The target is a host attachment protein from Paracoccaceae, possibly a single domain of it: MVREGMKTRRNMILVAAERDLRLLVADGSDEPIKELRHVRAADLDRAASDGLRLGRFPKLIADFVESEWRKGGYDRLTLVAGAQMLRDMRQELPDRLRDRIAAVLDREMIDRPLRDIAGQLRAVHAI

The starting design is a minibinder of 80 residues: MSEEELRRVFREIFEKLEAIVRGESNDFNEIIELIAGLSDEQFDRLIDFVDENSEDPQPMVAILYALKTQVKEAERRAAQ

The site combines a strand carrying target R37 and H38 with helical stretches around target D43 to A47 and K59 to K71. Nonpolar target residues such as L44, L60 and F64 lie among charged ones. The binder meets this surface mainly with helices 3 and 4. All structures and binding outcomes here are computed, and none is measured. Each round changes positions in the current lead, which at first is the starting design.

## Round 1

In binder helix 3, D44 hydrogen-bonds to target S67 and forms a salt bridge with target R70, while D48 pairs with target K71. What follows from D to A at position 44 and D to N at position 48?

The variant is expected to be a much weaker binder. It cannot be placed reliably on the target, but losing two acids that face positive charges is a likely cause.

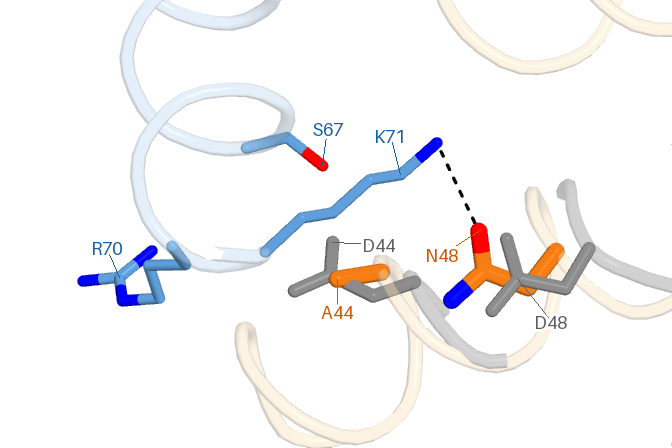
D to A at position 44 and D to N at position 48, with old side chains gray, new ones orange, and target S67, R70 and K71 blue. Only one of the repeated predictions is pictured each time, with dashes for its possible hydrogen bonds; the description keeps to bonds found in a majority of the models.

## Round 2

Binder V21 hydrogen-bonds through its backbone to target R46, binder D44 pairs with target R70, and binder A66 grazes target L44, A47, L54 and L60. How do V to D at position 21, D to E at position 44 and A to M at position 66 fare?

A much weaker binder is expected. Its contacts are uncertain, though methionine may be too long for the space at 66.

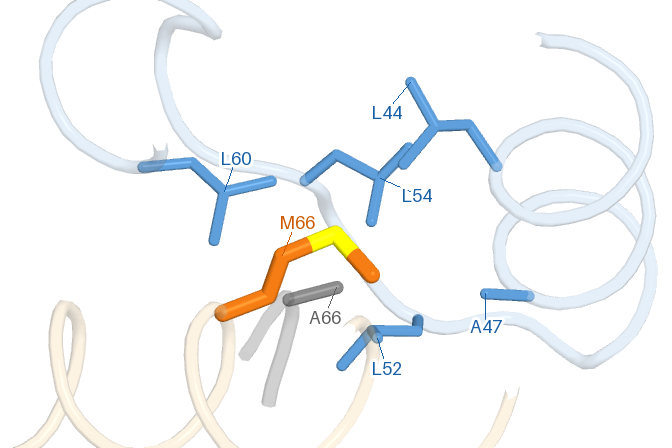
A to M at position 66, near target L44, A47, L54 and L60.

## Round 3

In binder helix 4, Y65 lies against target L60 and F64 and hydrogen-bonds to target S67 and E68. Binder F43 has no lasting target contact. What about F to V at position 43 with Y to N at position 65?

This design is expected to be a far weaker binder. No dependable binding arrangement emerges, perhaps because asparagine cannot cover the surface under the ring.

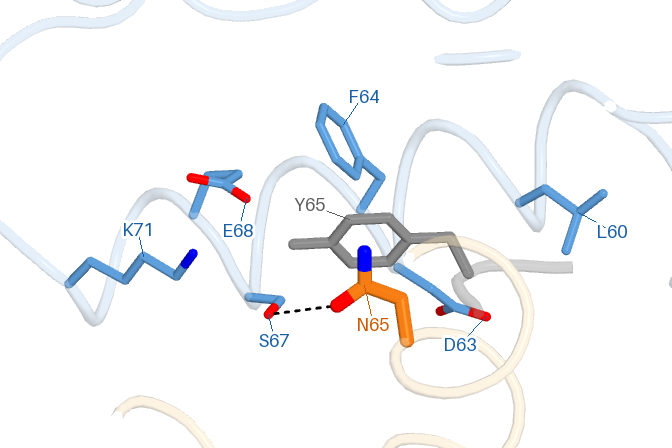
Y to N at position 65, near target L60, F64, S67 and E68.

## Round 4

Binder D44 and Y65 both touch target S67, while binder D27, in a loop, has no steady partner. What comes of D to H at position 27, D to W at position 44 and Y to I at position 65?

The expectation is a weaker binder. Its placement is unclear, so blaming the lost acid or the lost tyrosine is only an inference.

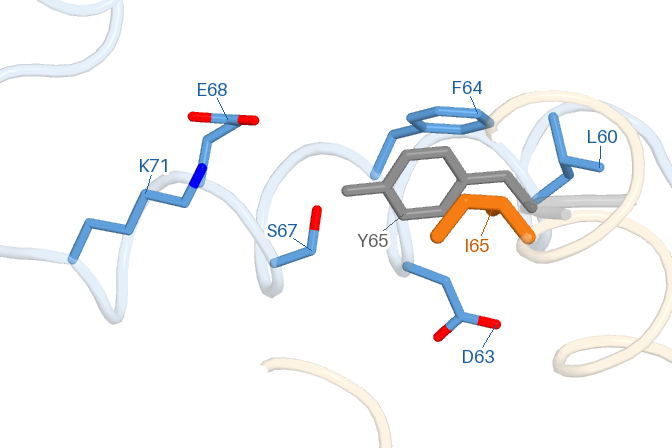
Y to I at position 65, near target L60, F64 and S67.

## Round 5

Binder K72 rests against target D63, and binder F43 lacks a regular target contact. What happens with F to L at position 43 and K to Y at position 72?

The pair is expected to give a much weaker binder. No trustworthy contacts explain this; removing a positive charge near target D63 or disturbing the binder's own packing might.

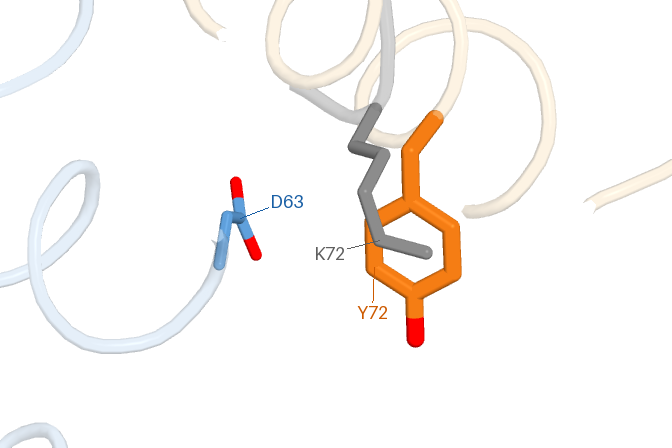
K to Y at position 72, beside target D63.

## Round 6

The backbone of binder I20 hydrogen-bonds to target R46, binder I47 grazes target R37 and K71, and binder Q58 skims the target strand. How does the design take I to L at position 20, I to V at position 47 and Q to L at position 58?

It is expected to be a far weaker binder. With no reliable model of the complex, the cause stays open.

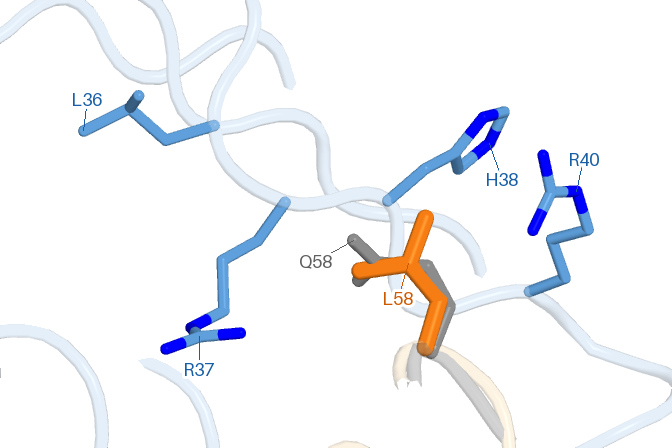
Q to L at position 58, laid onto the earlier design's pose near target L36, R37, H38 and R40.

## Round 7

Binder R22 only brushes target R46, as binder Q70 does target L52 and R53. What do R to Y at position 22 and Q to F at position 70 bring?

A much weaker binder is expected, so the starting design remains the current lead. Where the new rings sit is too uncertain to suggest why.

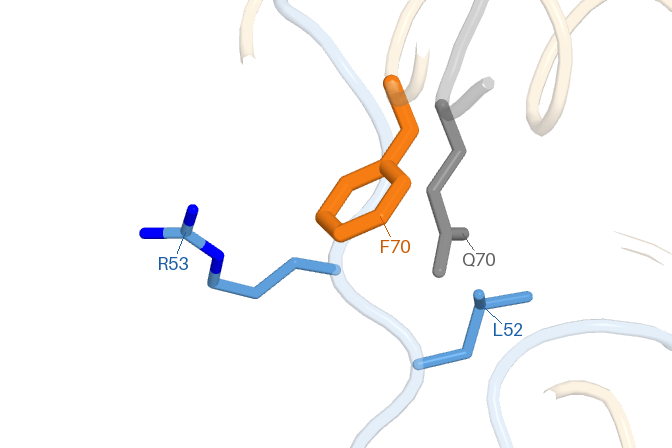
Q to F at position 70, beside target L52 and R53.

## Round 8

Binder Q58 lightly touches target R37 and H38, and binder Y65 combines ring packing with hydrogen bonds to target S67 and E68. What is the effect of Q to D at position 58 and Y to F at position 65?

The result is expected to be a much stronger binder and becomes the current lead. Binder D58 forms a salt bridge with target R37 and a hydrogen bond to the backbone of target H38. Binder F65 lies against target L60, D63, F64 and S67. The strand contacts plausibly help and the hydroxyl appears dispensable, but neither change is tested alone.

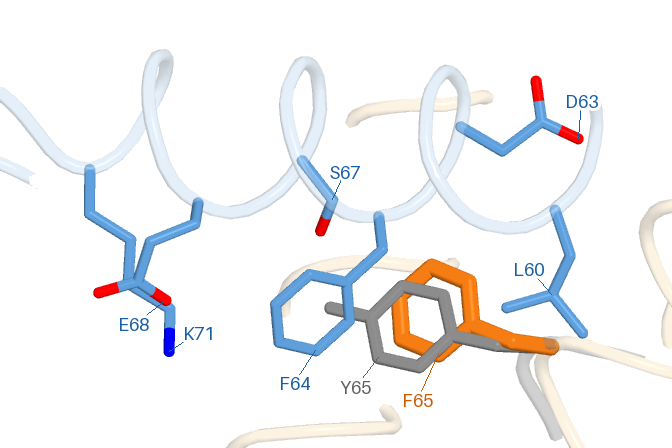
Y to F at position 65, near target L60, D63, F64, S67 and E68.

## Round 9

Binder D48 pairs with target K71, while binder P57 grazes target R37 and binder V61 rests on it. What results from D to N at position 48, P to G at position 57 and V to L at position 61?

Together they are expected to make a weaker binder. The binder shifts, its L61 meets target F64, its G57 has no steady partner, and its N48 scarcely reaches target K71. The lost salt bridge may contribute.

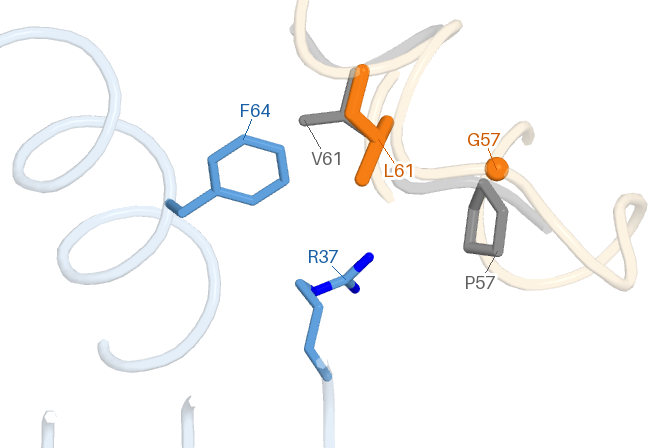
V to L at position 61 and P to G at position 57 near target R37 and F64, with the old binder laid onto the new pose.

## Round 10

Binder I63 leans on target R46, binder Q70 brushes target S49, and binder R77 sits near the similarly charged target R56. What about I to V at position 63, Q to R at position 70 and R to H at position 77?

Expected binding is about the same, and the changes are dropped. Binder V63 and R70 touch the target only lightly, and binder H77 has no lasting contact. Reduced repulsion may offset reduced packing.

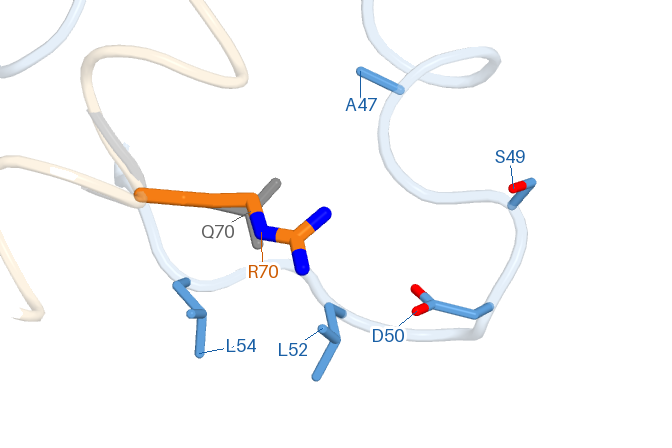
Q to R at position 70, near target A47, S49, D50 and L52.

## Round 11

Binder V21 and I63 both meet target R46, through backbone and side chain respectively. How do V to W at position 21 and I to Y at position 63 fare?

Neither a stronger nor a weaker binder is expected, and the current lead stays. Both rings lie against target R46, and binder Y63 hydrogen-bonds to that residue's backbone and to target D50. Binder F28 loses target R46 and A47, so contacts may simply be traded.

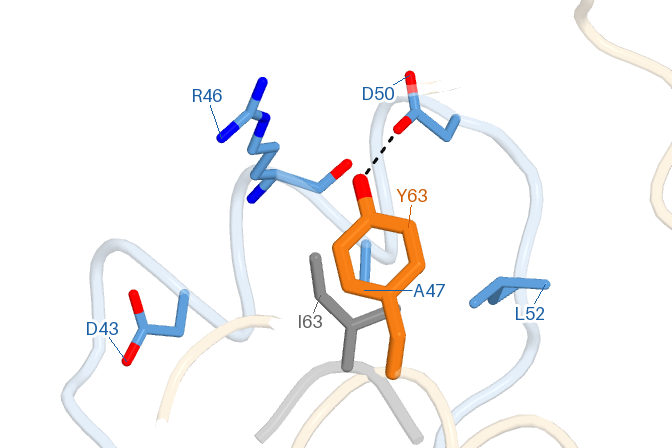
I to Y at position 63, near target R46, A47, D50 and L52.

## Round 12

Binder V9 has no steady target contact, binder V61 rests on target R37, and binder A66 grazes target L44, A47 and L60. What follows from V to I at position 9, V to A at position 61 and A to V at position 66?

This variant is expected to be a weaker binder. Its V66 reaches target A47, L52, L54 and L60 and its A61 still touches target R37, but its V21 loses the hydrogen bond to target R46. The smaller side chain at 61 may be costly, though the contacts do not settle it.

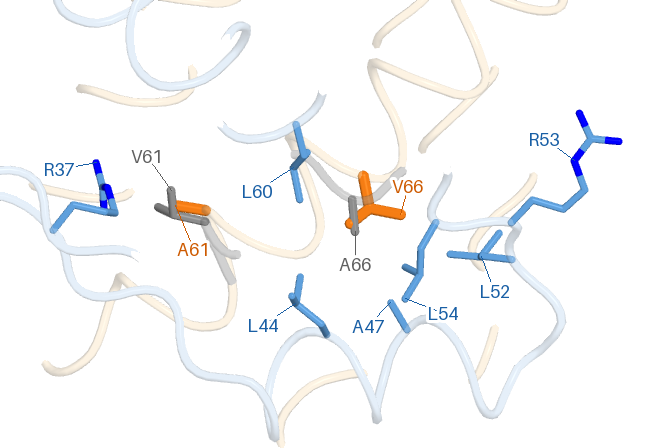
A to V at position 66 and V to A at position 61, near target R37, A47, L52, L54 and L60.

## Round 13

Binder D58 holds target R37 and the backbone of target H38, while binder Q70 brushes target S49. What happens with D to E at position 58 and Q to M at position 70?

A far weaker binder is expected. Binder E58 keeps the salt bridge but loses target H38, and binder M70 merely skims target L52. Glutamate's extra carbon probably spoils the fit to the strand backbone.

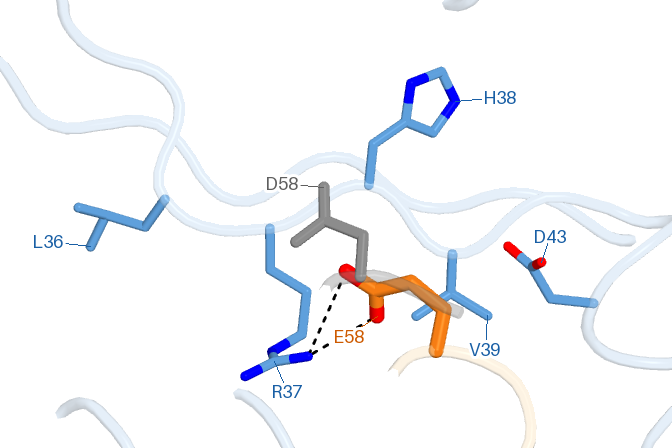
D to E at position 58, near target R37, H38 and D43.

## Round 14

Binder K16 lacks a steady target partner, binder A66 grazes target L44, A47 and L60, and binder T69 hydrogen-bonds to target D63. What comes of K to R at position 16, A to V at position 66 and T to R at position 69?

This design is expected to be a stronger binder and takes over as the current lead. Binder V66 nestles against target L44, A47 and A48, binder R69 forms a salt bridge with target D63, and binder R16 has no lasting contact. Valine at 66 also appears in the unsuccessful round 12, so the salt bridge may matter more, or valine's value may depend on its neighbours.

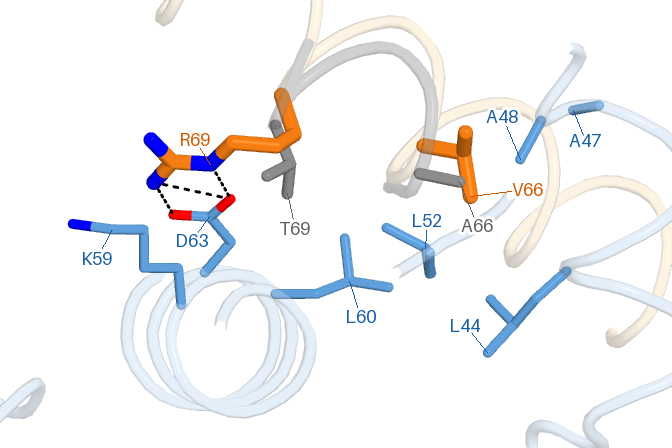
A to V at position 66 and T to R at position 69, near target L44, A47, A48 and D63.

## Round 15

Binder D44 engages target S67 and R70, binder V61 touches target R37, and binder F65 covers target D63, F64 and S67. What do D to M at position 44, V to E at position 61 and F to L at position 65 bring?

They are expected to produce a much weaker binder. In a shifted arrangement, binder E61 gains a salt bridge with target R37, but binder M44 only touches target R70 and binder L65 misses target S67. The new charge pair apparently cannot make up for the losses.

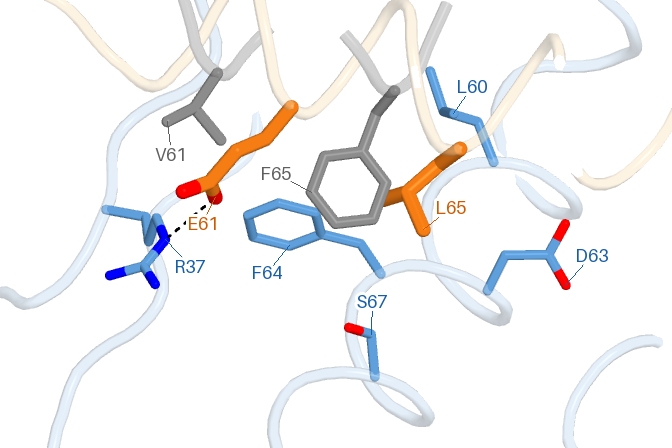
F to L at position 65 and V to E at position 61, near target R37, D63, F64 and S67.

## Round 16

Binder D40 brushes target R70, binder I47 brushes target R37, and binder P59 sits against target D43. What is the effect of D to G at position 40, I to M at position 47 and P to L at position 59?

An about equally strong binder is expected, so the current lead stays. The binder moves, its L59 touches target D43 and L44, and its G40 and M47 have no steady partners. Gains and losses seem to balance.

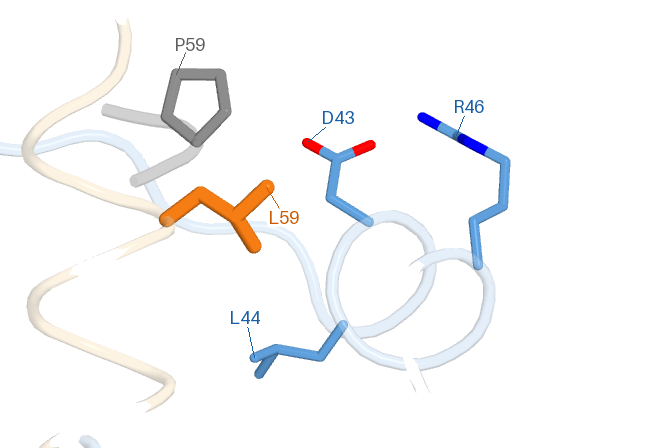
P to L at position 59, near target D43, L44 and R46.

## Round 17

Binder D44 bonds with target S67 and R70, and binder I63 lies on target R46 and A47. How does the design take D to L at position 44 and I to Q at position 63?

It is expected to be a far weaker binder. The leucine still touches target S67 and R70 but offers neither hydrogen bond nor salt bridge, and the glutamine keeps only target A47. The missing acid is a likely cause, though glutamine may share the blame.

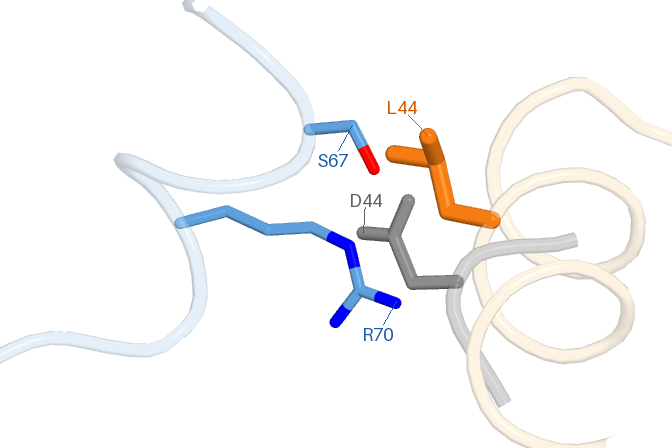
D to L at position 44, beside target S67 and R70.

## Round 18

Binder V21 grazes target R46, binder F28 rests on target A47, and binder D58 holds target R37 and H38. What about V to A at position 21, F to M at position 28 and D to N at position 58?

Binding is expected to be essentially unchanged, and the changes are not kept. The binder shifts, its A21 loses contact and its M28 meets target L52. Binder N58 hydrogen-bonds to target R37, D43 and the H38 backbone, suggesting that length and hydrogen bonding matter more here than charge.

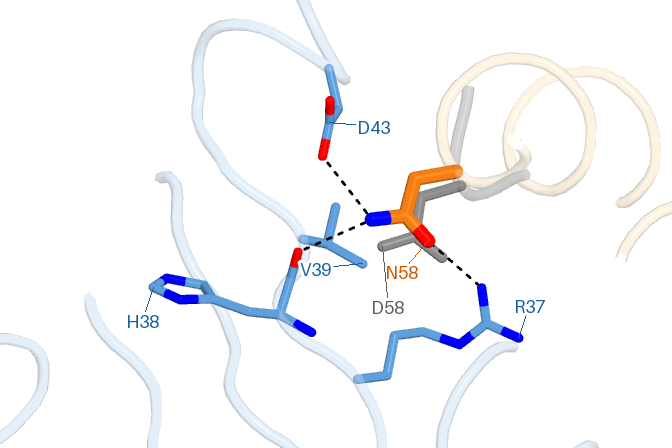
D to N at position 58 near target R37, H38, V39 and D43, with the old binder laid onto the new pose.

## Round 19

Binder F65 covers target D63, F64 and S67, and binder V66 sits against target L44, A47 and A48. What results from F to V at position 65 and V to S at position 66?

The expectation is a much weaker binder. The design shifts, with binder V65 keeping only target D63 and binder S66 hardly touching the target. The smaller side chains probably leave nonpolar surface uncovered.

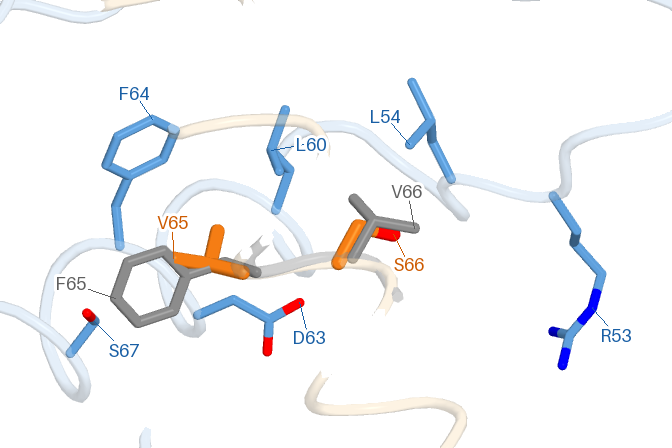
V to S at position 66 and F to V at position 65 near target L54, L60, D63 and F64, with the old binder laid onto the new pose.

## What this target wants

The best design comes from round 14 and is expected to be a much stronger binder than the start, with a confidently modelled interface. It carries K to R at position 16, Q to D at position 58, Y to F at position 65, A to V at position 66 and T to R at position 69.

Its sequence is: MSEEELRRVFREIFERLEAIVRGESNDFNEIIELIAGLSDEQFDRLIDFVDENSEDPDPMVAILFVLKRQVKEAERRAAQ

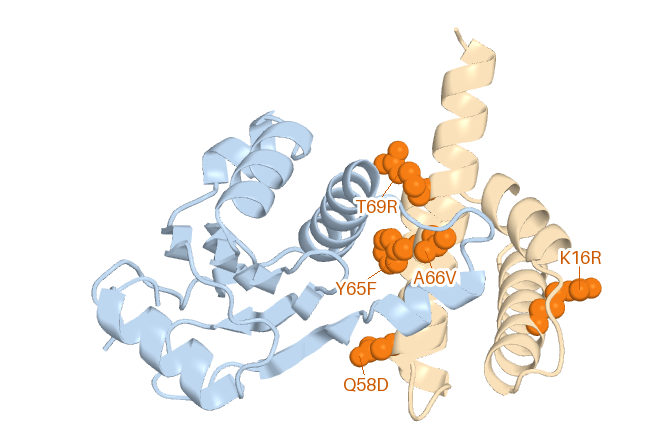
The whole final complex, with the target pale blue, the binder pale orange and the side chains that differ from the start as orange spheres.

The predictions favor a nonpolar centre on binder helix 4 flanked by complementary charges, though every round combines changes, so each preference is an inference. At the centre, they favor phenylalanine at 65 against target F64 and S67, with compact valines at 61 and 66. Position 63, facing target R46 and A47, accepts isoleucine, valine or tyrosine.

Around that centre, they favor aspartate at 44 for target S67 and R70, and a short polar side chain at 58, aspartate or asparagine, for target R37 and the H38 backbone. In the final model, binder D48 and D51 pair with target K71 and R37 respectively, while binder R69 and K72 pair with target D63.

The predictions argue against replacing aspartate at 44, removing the aromatic ring at 65, and placing glutamate or leucine at 58. With less evidence, they also disfavor asparagine at 48, replacing valine at 61, and methionine or serine at 66.